# Fitting a helical minibinder to MecI

A helical protein surface poses a problem of mixed chemistry. Its hydrocarbon and aromatic groups can be covered by a partner, but the hydroxyls and charges among them give up water at a cost and need something in return. The target here was the methicillin resistance regulatory protein MecI, a staphylococcal repressor, and the starting design was a 63-residue minibinder that met it with two helices.

Target sequence: MQKLTNKEEEIMHILWRLKKAFVKEIQAEITEEQPHYNTLSTIVRNLEEKGFVGHNAFGNTHQYYPVVTLEAYSKKYMNTAIDNYFNSSYKNMVSFFAKEEKISAAELREILAMIETSKEAI

Starting binder: SDERKDEIRRIIRIMSHYREEVRRRFEEARRRGEEEEARRLERLLRILSLFIAALSPALESLQ

Computed backbone of the complex, before any changes:
């Protein structure tokens, strides 16, 4: 999965919220440093080339939708944290919250399951 | 090391956005009276908050 630029990631979050949108609808959701229509359209097409979005055709206009779900995108970065940065820190914190009774056994099992499934990506 | 810190900050940002979306879905489920879904989402919010909190020590260890 290719790394997104900050603007590309912002657009993906808009699409994950809207579920499907035309470029004008995406543009309307950007309130800071709003790109011009043609610039935004190019960025969305780059996202499609990267495999992050698809489209439905409506005459000469495309309605875009996310192909990569927010859950899948977030899981990839959770896996990166687990593999590279998080291991002993994560275990120590989970142990602390379990000791303080701030996390149930069911919640702990869900966290451990997420860790286990993150390692099967290859 | 600045690259690794930037990556952890990016992961925190991504997880925080996901938590905010889950929070929105939780509030919607509550408004609709969907109690089982609301409980599931509330538990997911707690899990995401724990995960985000664990990343702060990882960031500090790179100092």

All structures and binding outcomes here were predictions drawn from modelled interfaces, and none was measured. A script chose the swaps, and each mutant was made from and compared with the parent, meaning the leading design at that point.

## p.Ile47Phe

The p.Ile47Phe variant was predicted to bind MecI more avidly than the parent. On the binder's second helix, Ile47 had lain against target Glu110, Ile111 and Met114. Phenylalanine kept Ile111 and reached Met78 and Ile115, so its broad ring probably found a more uniformly nonpolar seat. This mutant became the parent.

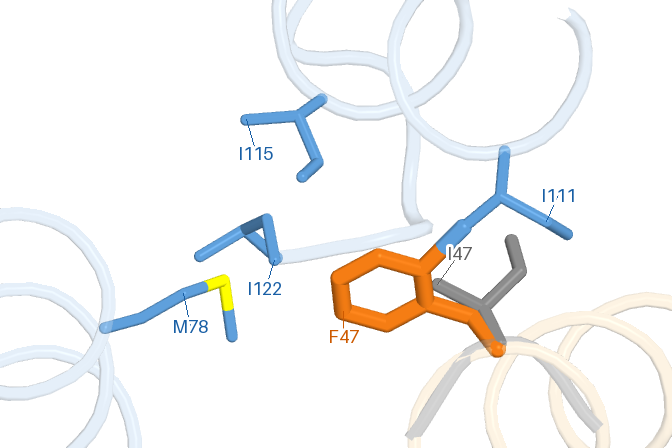
The p.Ile47Phe site with the old binder laid onto the new pose, showing the old side chain in gray, the new in orange, and target Met78, Ile111, Ile115 and Ile122 in blue. Each close-up shows one of several predicted models, with close polar atoms joined by dashes; the discussion ignores those that don't recur across predictions.

## p.His17Tyr

With p.His17Tyr installed, the design was expected to be about an equivalent binder. Histidine at this first-helix position had both touched and hydrogen-bonded to target His13. Tyrosine kept only the packing, which suggested that the hydrogen bond contributed little. The parent was retained.

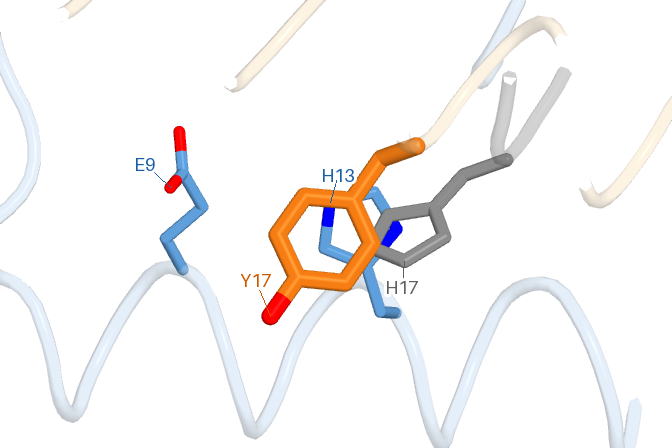
The p.His17Tyr site with target Glu9 and His13.

## p.Glu7Trp

Following p.Glu7Trp, predicted binding was far worse than the parent's. Glu7, early in the binder's first helix, had rested against target Tyr85 and hydrogen-bonded to it. The mutant could not be placed reliably on MecI, so its contacts were unknown. Losing a hydrogen-bond acceptor and adding a bulky indole were both plausible causes. The swap was dropped.

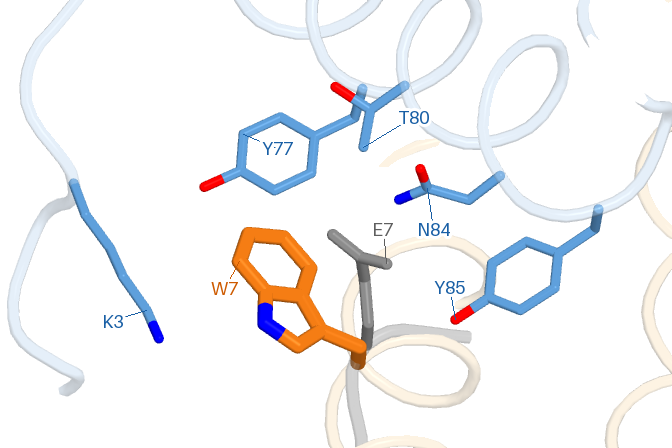
The p.Glu7Trp site with target Tyr77, Thr80, Asn84 and Tyr85.

## p.Leu48Met

The p.Leu48Met mutant was expected to bind less avidly than the parent and was discarded. Leu48, in the binder's second helix, had only grazed target Met78, and the more flexible methionine made no lasting contact. So small a change at the interface did not readily explain the loss.

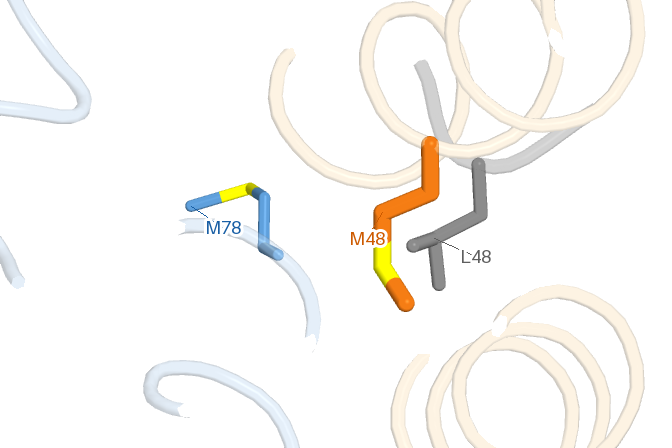
The p.Leu48Met site with target Met78.

## p.Phe47Leu

The p.Phe47Leu variant was predicted to bind less avidly than the parent. Leucine touched target Ile111 and Met114, much as the original isoleucine had, and gave up Met78 and Ile115. With both branched aliphatic residues behind phenylalanine, the ring's reach seemed to matter beyond hydrophobicity alone. The binder kept Phe47.

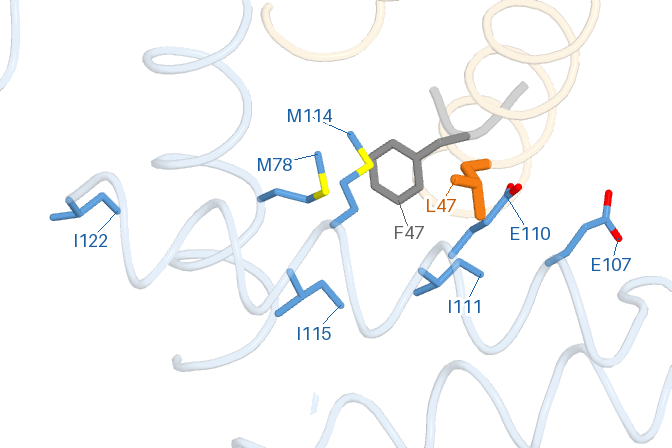
The p.Phe47Leu site with target Met78, Ile111, Met114 and Ile115.

## p.Arg4Glu + p.Glu7Ala + p.Tyr18Glu

With p.Arg4Glu + p.Glu7Ala + p.Tyr18Glu installed, the design was predicted to be a far inferior binder. Binder Arg4 and Glu7 had engaged target Tyr85, while Tyr18, farther along the same helix, had covered target Leu70, Glu71 and Ser74. No dependable pose emerged. Two separate patches had been disturbed at once, so no single swap could be blamed, and none was kept.

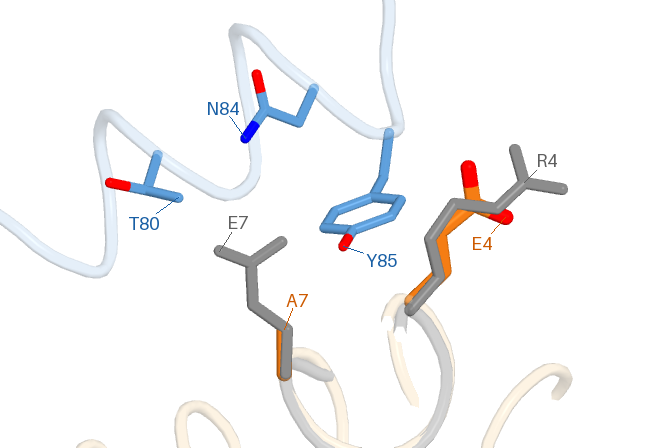
The p.Arg4Glu and p.Glu7Ala sites, with the mutant laid onto the earlier design's pose, beside target Thr80, Asn84 and Tyr85.

## p.Arg4Leu

Following p.Arg4Leu, MecI was expected to be bound worse than by the parent. Binder Arg4 had lain against target Tyr85, but leucine hardly reached it, and binder Glu7 also lost its packing there. Arginine's length and flat, cationic tip may have suited the aromatic ring better. The parent stood.

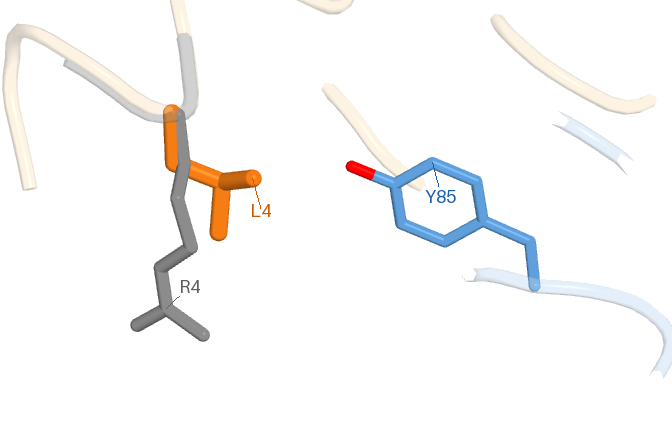
The p.Arg4Leu site with target Tyr85, the old binder laid onto the new pose.

## p.Arg4Glu

The p.Arg4Glu mutant was modelled as binding less avidly than the parent and was set aside. Glutamate made no persistent contact with target Tyr85, and binder Tyr18 slipped off target Leu70. Like leucine, glutamate was shorter than arginine and lacked its positive charge. This loss was milder than the triple mutant's, implying that the swaps at binder positions 7 and 18, separately or together, had added to that result.

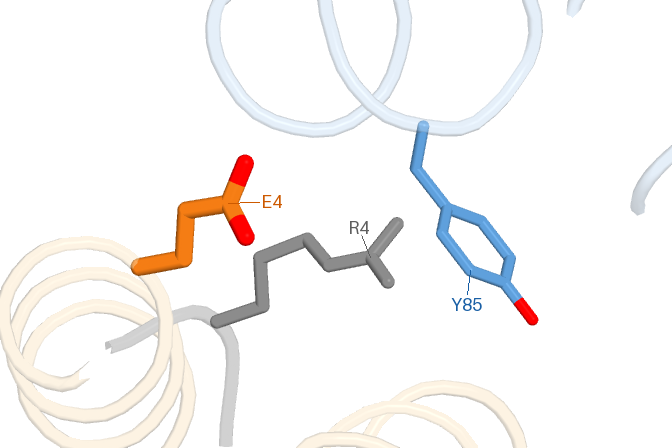
The p.Arg4Glu site with target Tyr85.

## p.Tyr18Asp

The p.Tyr18Asp variant was predicted to bind far less avidly than the parent. Aspartate still touched target Leu70 and Ser74, even gaining a hydrogen bond to the serine, but it lost Glu71, and binder Met15 lost Ser74. The new bond probably could not repay replacing a broad ring with a small charge near a leucine and a glutamate. Binder Tyr18 stayed.

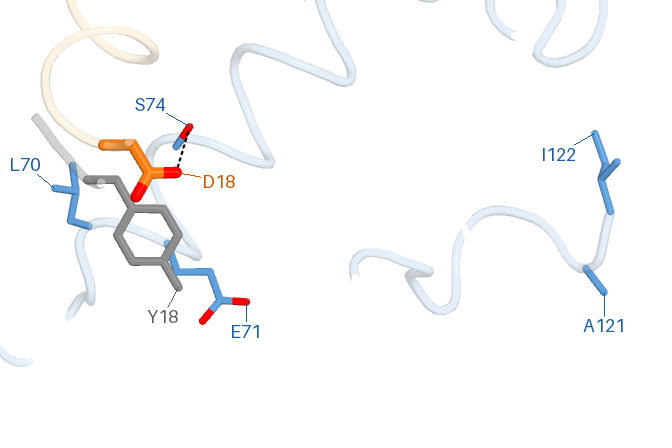
The p.Tyr18Asp site with target Leu70, Glu71 and Ser74.

## p.Leu48Tyr

With p.Leu48Tyr installed, the design was expected to bind about as well as the parent, which was retained. Tyrosine exchanged a glancing contact with target Met78 for a hydrogen bond to target Ser74. Elsewhere, binder Phe47 gained target Met114, while losses included the salt bridge from binder Arg25 to target Glu71. These changes may have cancelled out.

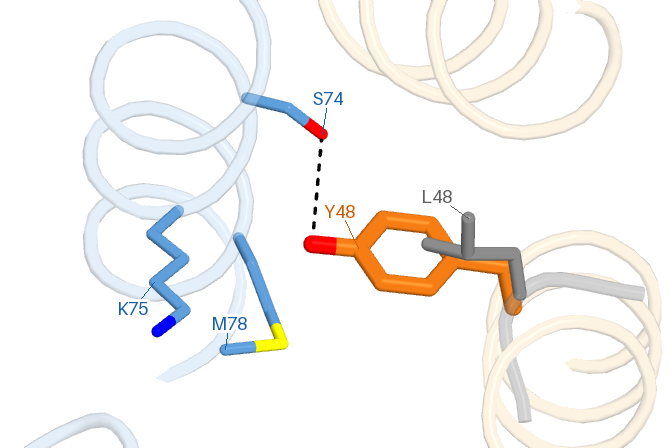
The p.Leu48Tyr site with target Ser74, Lys75 and Met78.

## p.Leu44Glu

Following p.Leu44Glu, predicted binding was about the same as the parent's. Leu44, on the binder's second helix, had no stable contact with MecI, and glutamate merely brushed target Met114. A position at the rim could presumably keep a charge hydrated. The swap was not carried forward.

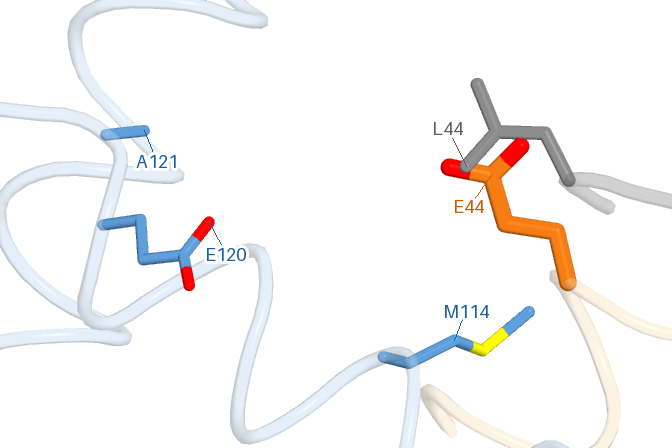
The p.Leu44Glu site with target Met114, Glu120 and Ala121.

## p.Met15Glu

The p.Met15Glu mutant was expected to bind more avidly than the parent, and it replaced that design. Met15, midway along the binder's first helix, had touched target Ser74 and Met78. Glutamate gave up Met78 but stayed against Ser74 and hydrogen-bonded to it, plausibly giving that hydroxyl a better partner at a similar chain length. Binder Phe47 also gained target Met114. The gain came despite losing the bonds from binder His17 to target His13 and from binder Arg25 to target Glu71.

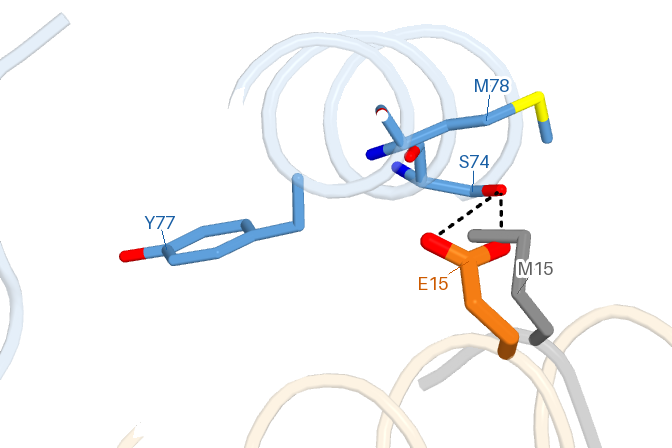
The p.Met15Glu site with target Ser74, Tyr77 and Met78.

## p.Ile11Val + p.Arg13Glu + p.Arg46Thr

The p.Ile11Val + p.Arg13Glu + p.Arg46Thr variant was predicted to bind less avidly than the parent and was rejected. On the binder's first helix, Val11 preserved isoleucine's contacts with target Tyr77 and Ala81, while Glu13 put a negative charge beside target Glu9, where arginine had formed a salt bridge. On the second, Thr46 abandoned a salt bridge to target Glu107 and only skimmed Ile111. Poorer charge pairing was a reasonable explanation, although no swap was tested alone.

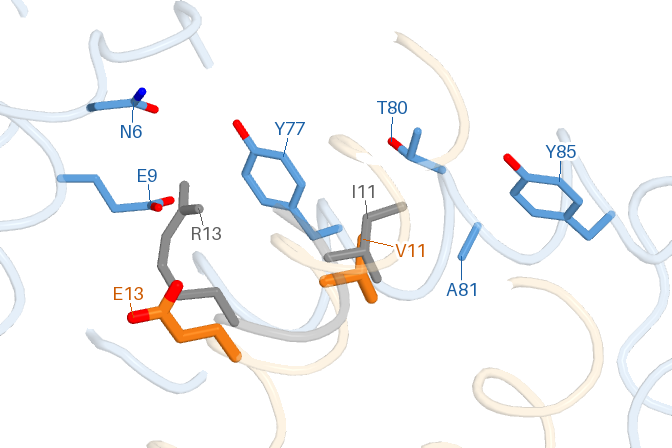
The p.Ile11Val and p.Arg13Glu sites with target Glu9, Tyr77 and Ala81.

## p.Arg10Phe

With p.Arg10Phe installed, the design was predicted to be an inferior binder. From the first helix, Arg10 had formed a salt bridge with target Glu9 and hydrogen bonds to Tyr73, Tyr77 and the Leu4 backbone, despite lying near the positive Lys3. Phenylalanine retained only packing against Tyr77. A ring with no hydrogen-bond donors presumably left this polar cluster unsatisfied, and the parent was kept.

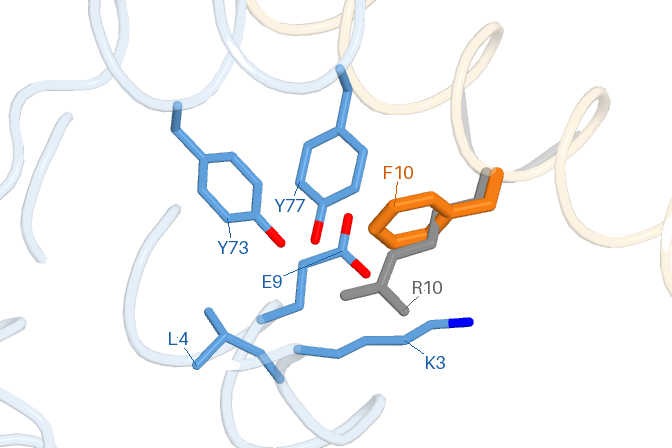
The p.Arg10Phe site with target Lys3, Leu4, Glu9, Tyr73 and Tyr77.

## p.Leu55Val

Following p.Leu55Val, MecI was expected to be bound worse than by the parent. Leu55, late in the binder's second helix, had rested on target Phe86, whereas the shorter valine made only faint contact with Ala81. Binder Glu7 also lost its hold on target Tyr85, hinting that the smaller side chain altered how both helices sat. Leucine was retained.

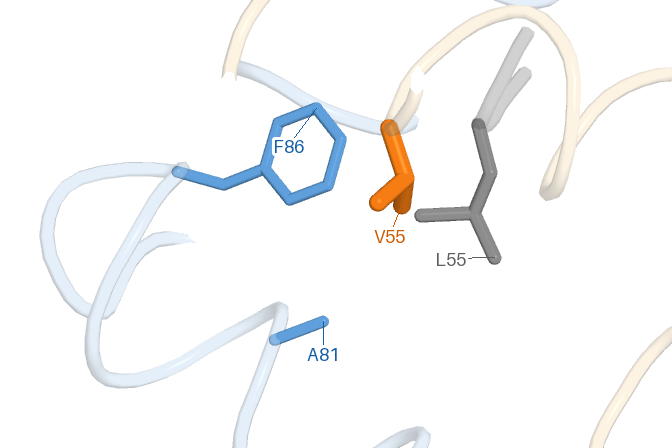
The p.Leu55Val site with target Ala81 and Phe86.

## p.Glu15Arg

The p.Glu15Arg mutant was predicted to bind far less avidly than the parent. Yet arginine kept a hydrogen bond to target Ser74, added others to the backbone of Ser74 and Ile122, and touched Met78. These contacts did not explain the outcome. A long cation may have been unwelcome near target Lys75, which would also fit glutamate's advantage over methionine, but that remained conjecture. Binder Glu15 stayed.

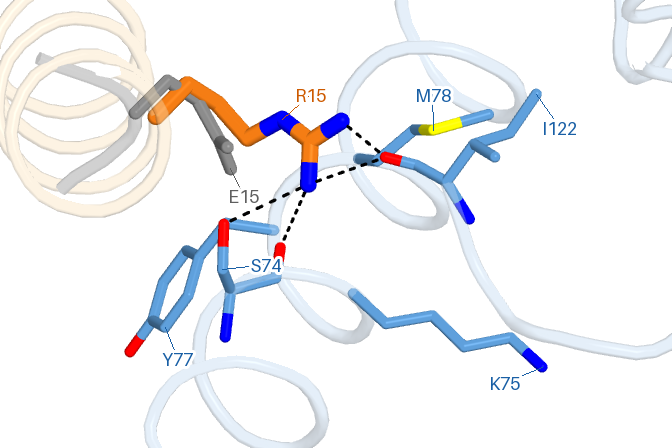
The p.Glu15Arg site with target Ser74, Lys75, Met78 and Ile122.

## p.Leu50Met

The p.Leu50Met variant was expected to bind about as well as the parent and was not adopted. Both side chains, projecting from the binder's second helix, lay against target Phe97, and methionine traded target Ile111 for Ile103. This nonpolar patch seemed to accept either similarly sized residue.

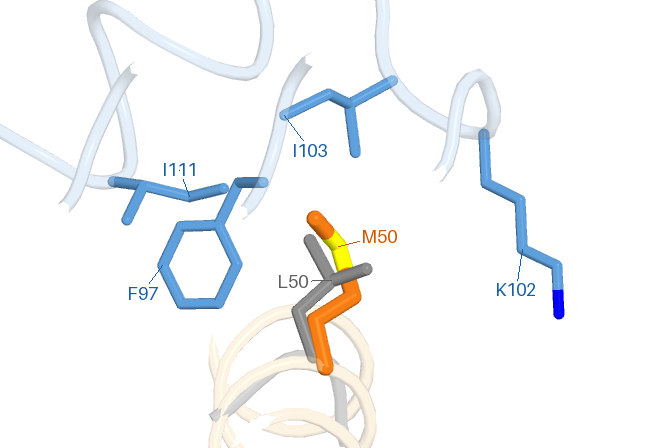
The p.Leu50Met site with target Phe97, Ile103 and Ile111.

## p.Pro57Ala + p.Ala58Leu + p.Glu60Arg

With p.Pro57Ala + p.Ala58Leu + p.Glu60Arg installed, the design was predicted to be a superior binder, and all three swaps were kept. In the parent, none of these positions near the binder's C-terminus had held a steady contact. Now Leu58 nestled against target Tyr85, Phe86 and Phe96, Arg60 formed a salt bridge with target Glu101, and Ala57 lightly touched target Phe96, Phe97, Glu100 and Glu101. Binder Arg46 lost its bridge to target Glu107. Removing proline may have regularised the helix, and the new packing and charge pair may have extended the interface, but their contributions could not be separated.

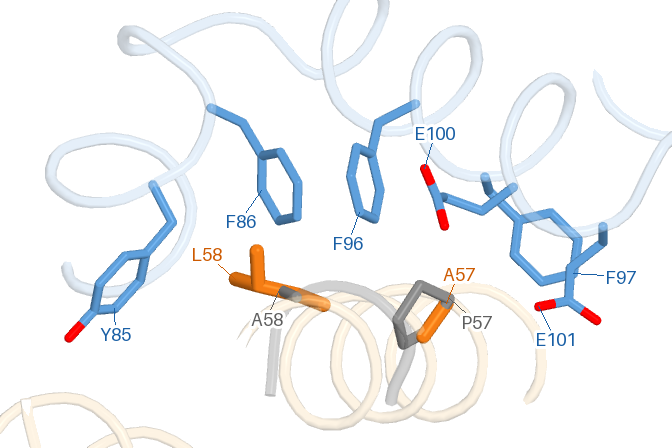
The p.Pro57Ala and p.Ala58Leu sites, with the old binder laid onto the new pose, beside target Tyr85, Phe86, Phe96, Phe97, Glu100 and Glu101.

## The resulting design

The best design overall carried p.Met15Glu + p.Ile47Phe + p.Pro57Ala + p.Ala58Leu + p.Glu60Arg. It was predicted to bind far better than the starting design, with a confidently modelled interface.

Final binder: SDERKDEIRRIIRIESHYREEVRRRFEEARRRGEEEEARRLERLLRFLSLFIAALSALLRSLQ

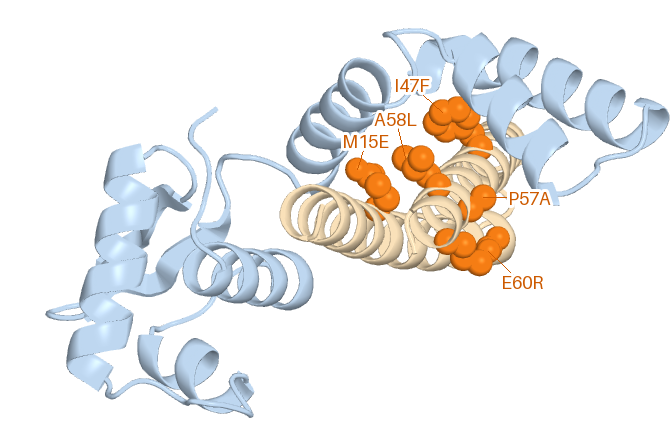
The whole final complex, with MecI pale blue, the binder pale orange, and side chains that differ from the start as orange spheres.

## What MecI asked of a binder

On the binder's first helix, the predictions favored specific polar partners alongside aromatic packing: Arg4 and Glu7 at target Tyr85, Arg10 among target Glu9, Tyr73 and Tyr77, Glu15 at target Ser74, and the ring of Tyr18 over target Leu70 and Glu71.

On the second helix, they favored nonpolar side chains with enough reach. Binder Phe47 led both aliphatic alternatives and finally lay against target Met78, Tyr90, Ser118 and Ile122. Leucine was preferred to valine at binder position 55, while leucine or methionine served at 50, beside target Phe97. Binder Ala57, Leu58 and Arg60 were favored as a group, reaching the target's aromatic cluster and Glu101.

Binder positions 17 and 44 tolerated the swaps tried without predicted gain, and 48 accepted tyrosine but not methionine. The predictions argued most strongly against tryptophan at binder position 7, arginine at 15 and aspartate at 18, and also against giving up Arg4 or Arg10. An added hydrogen bond was no guarantee of better predicted binding, which appeared to depend on size and charge suiting the surroundings as well.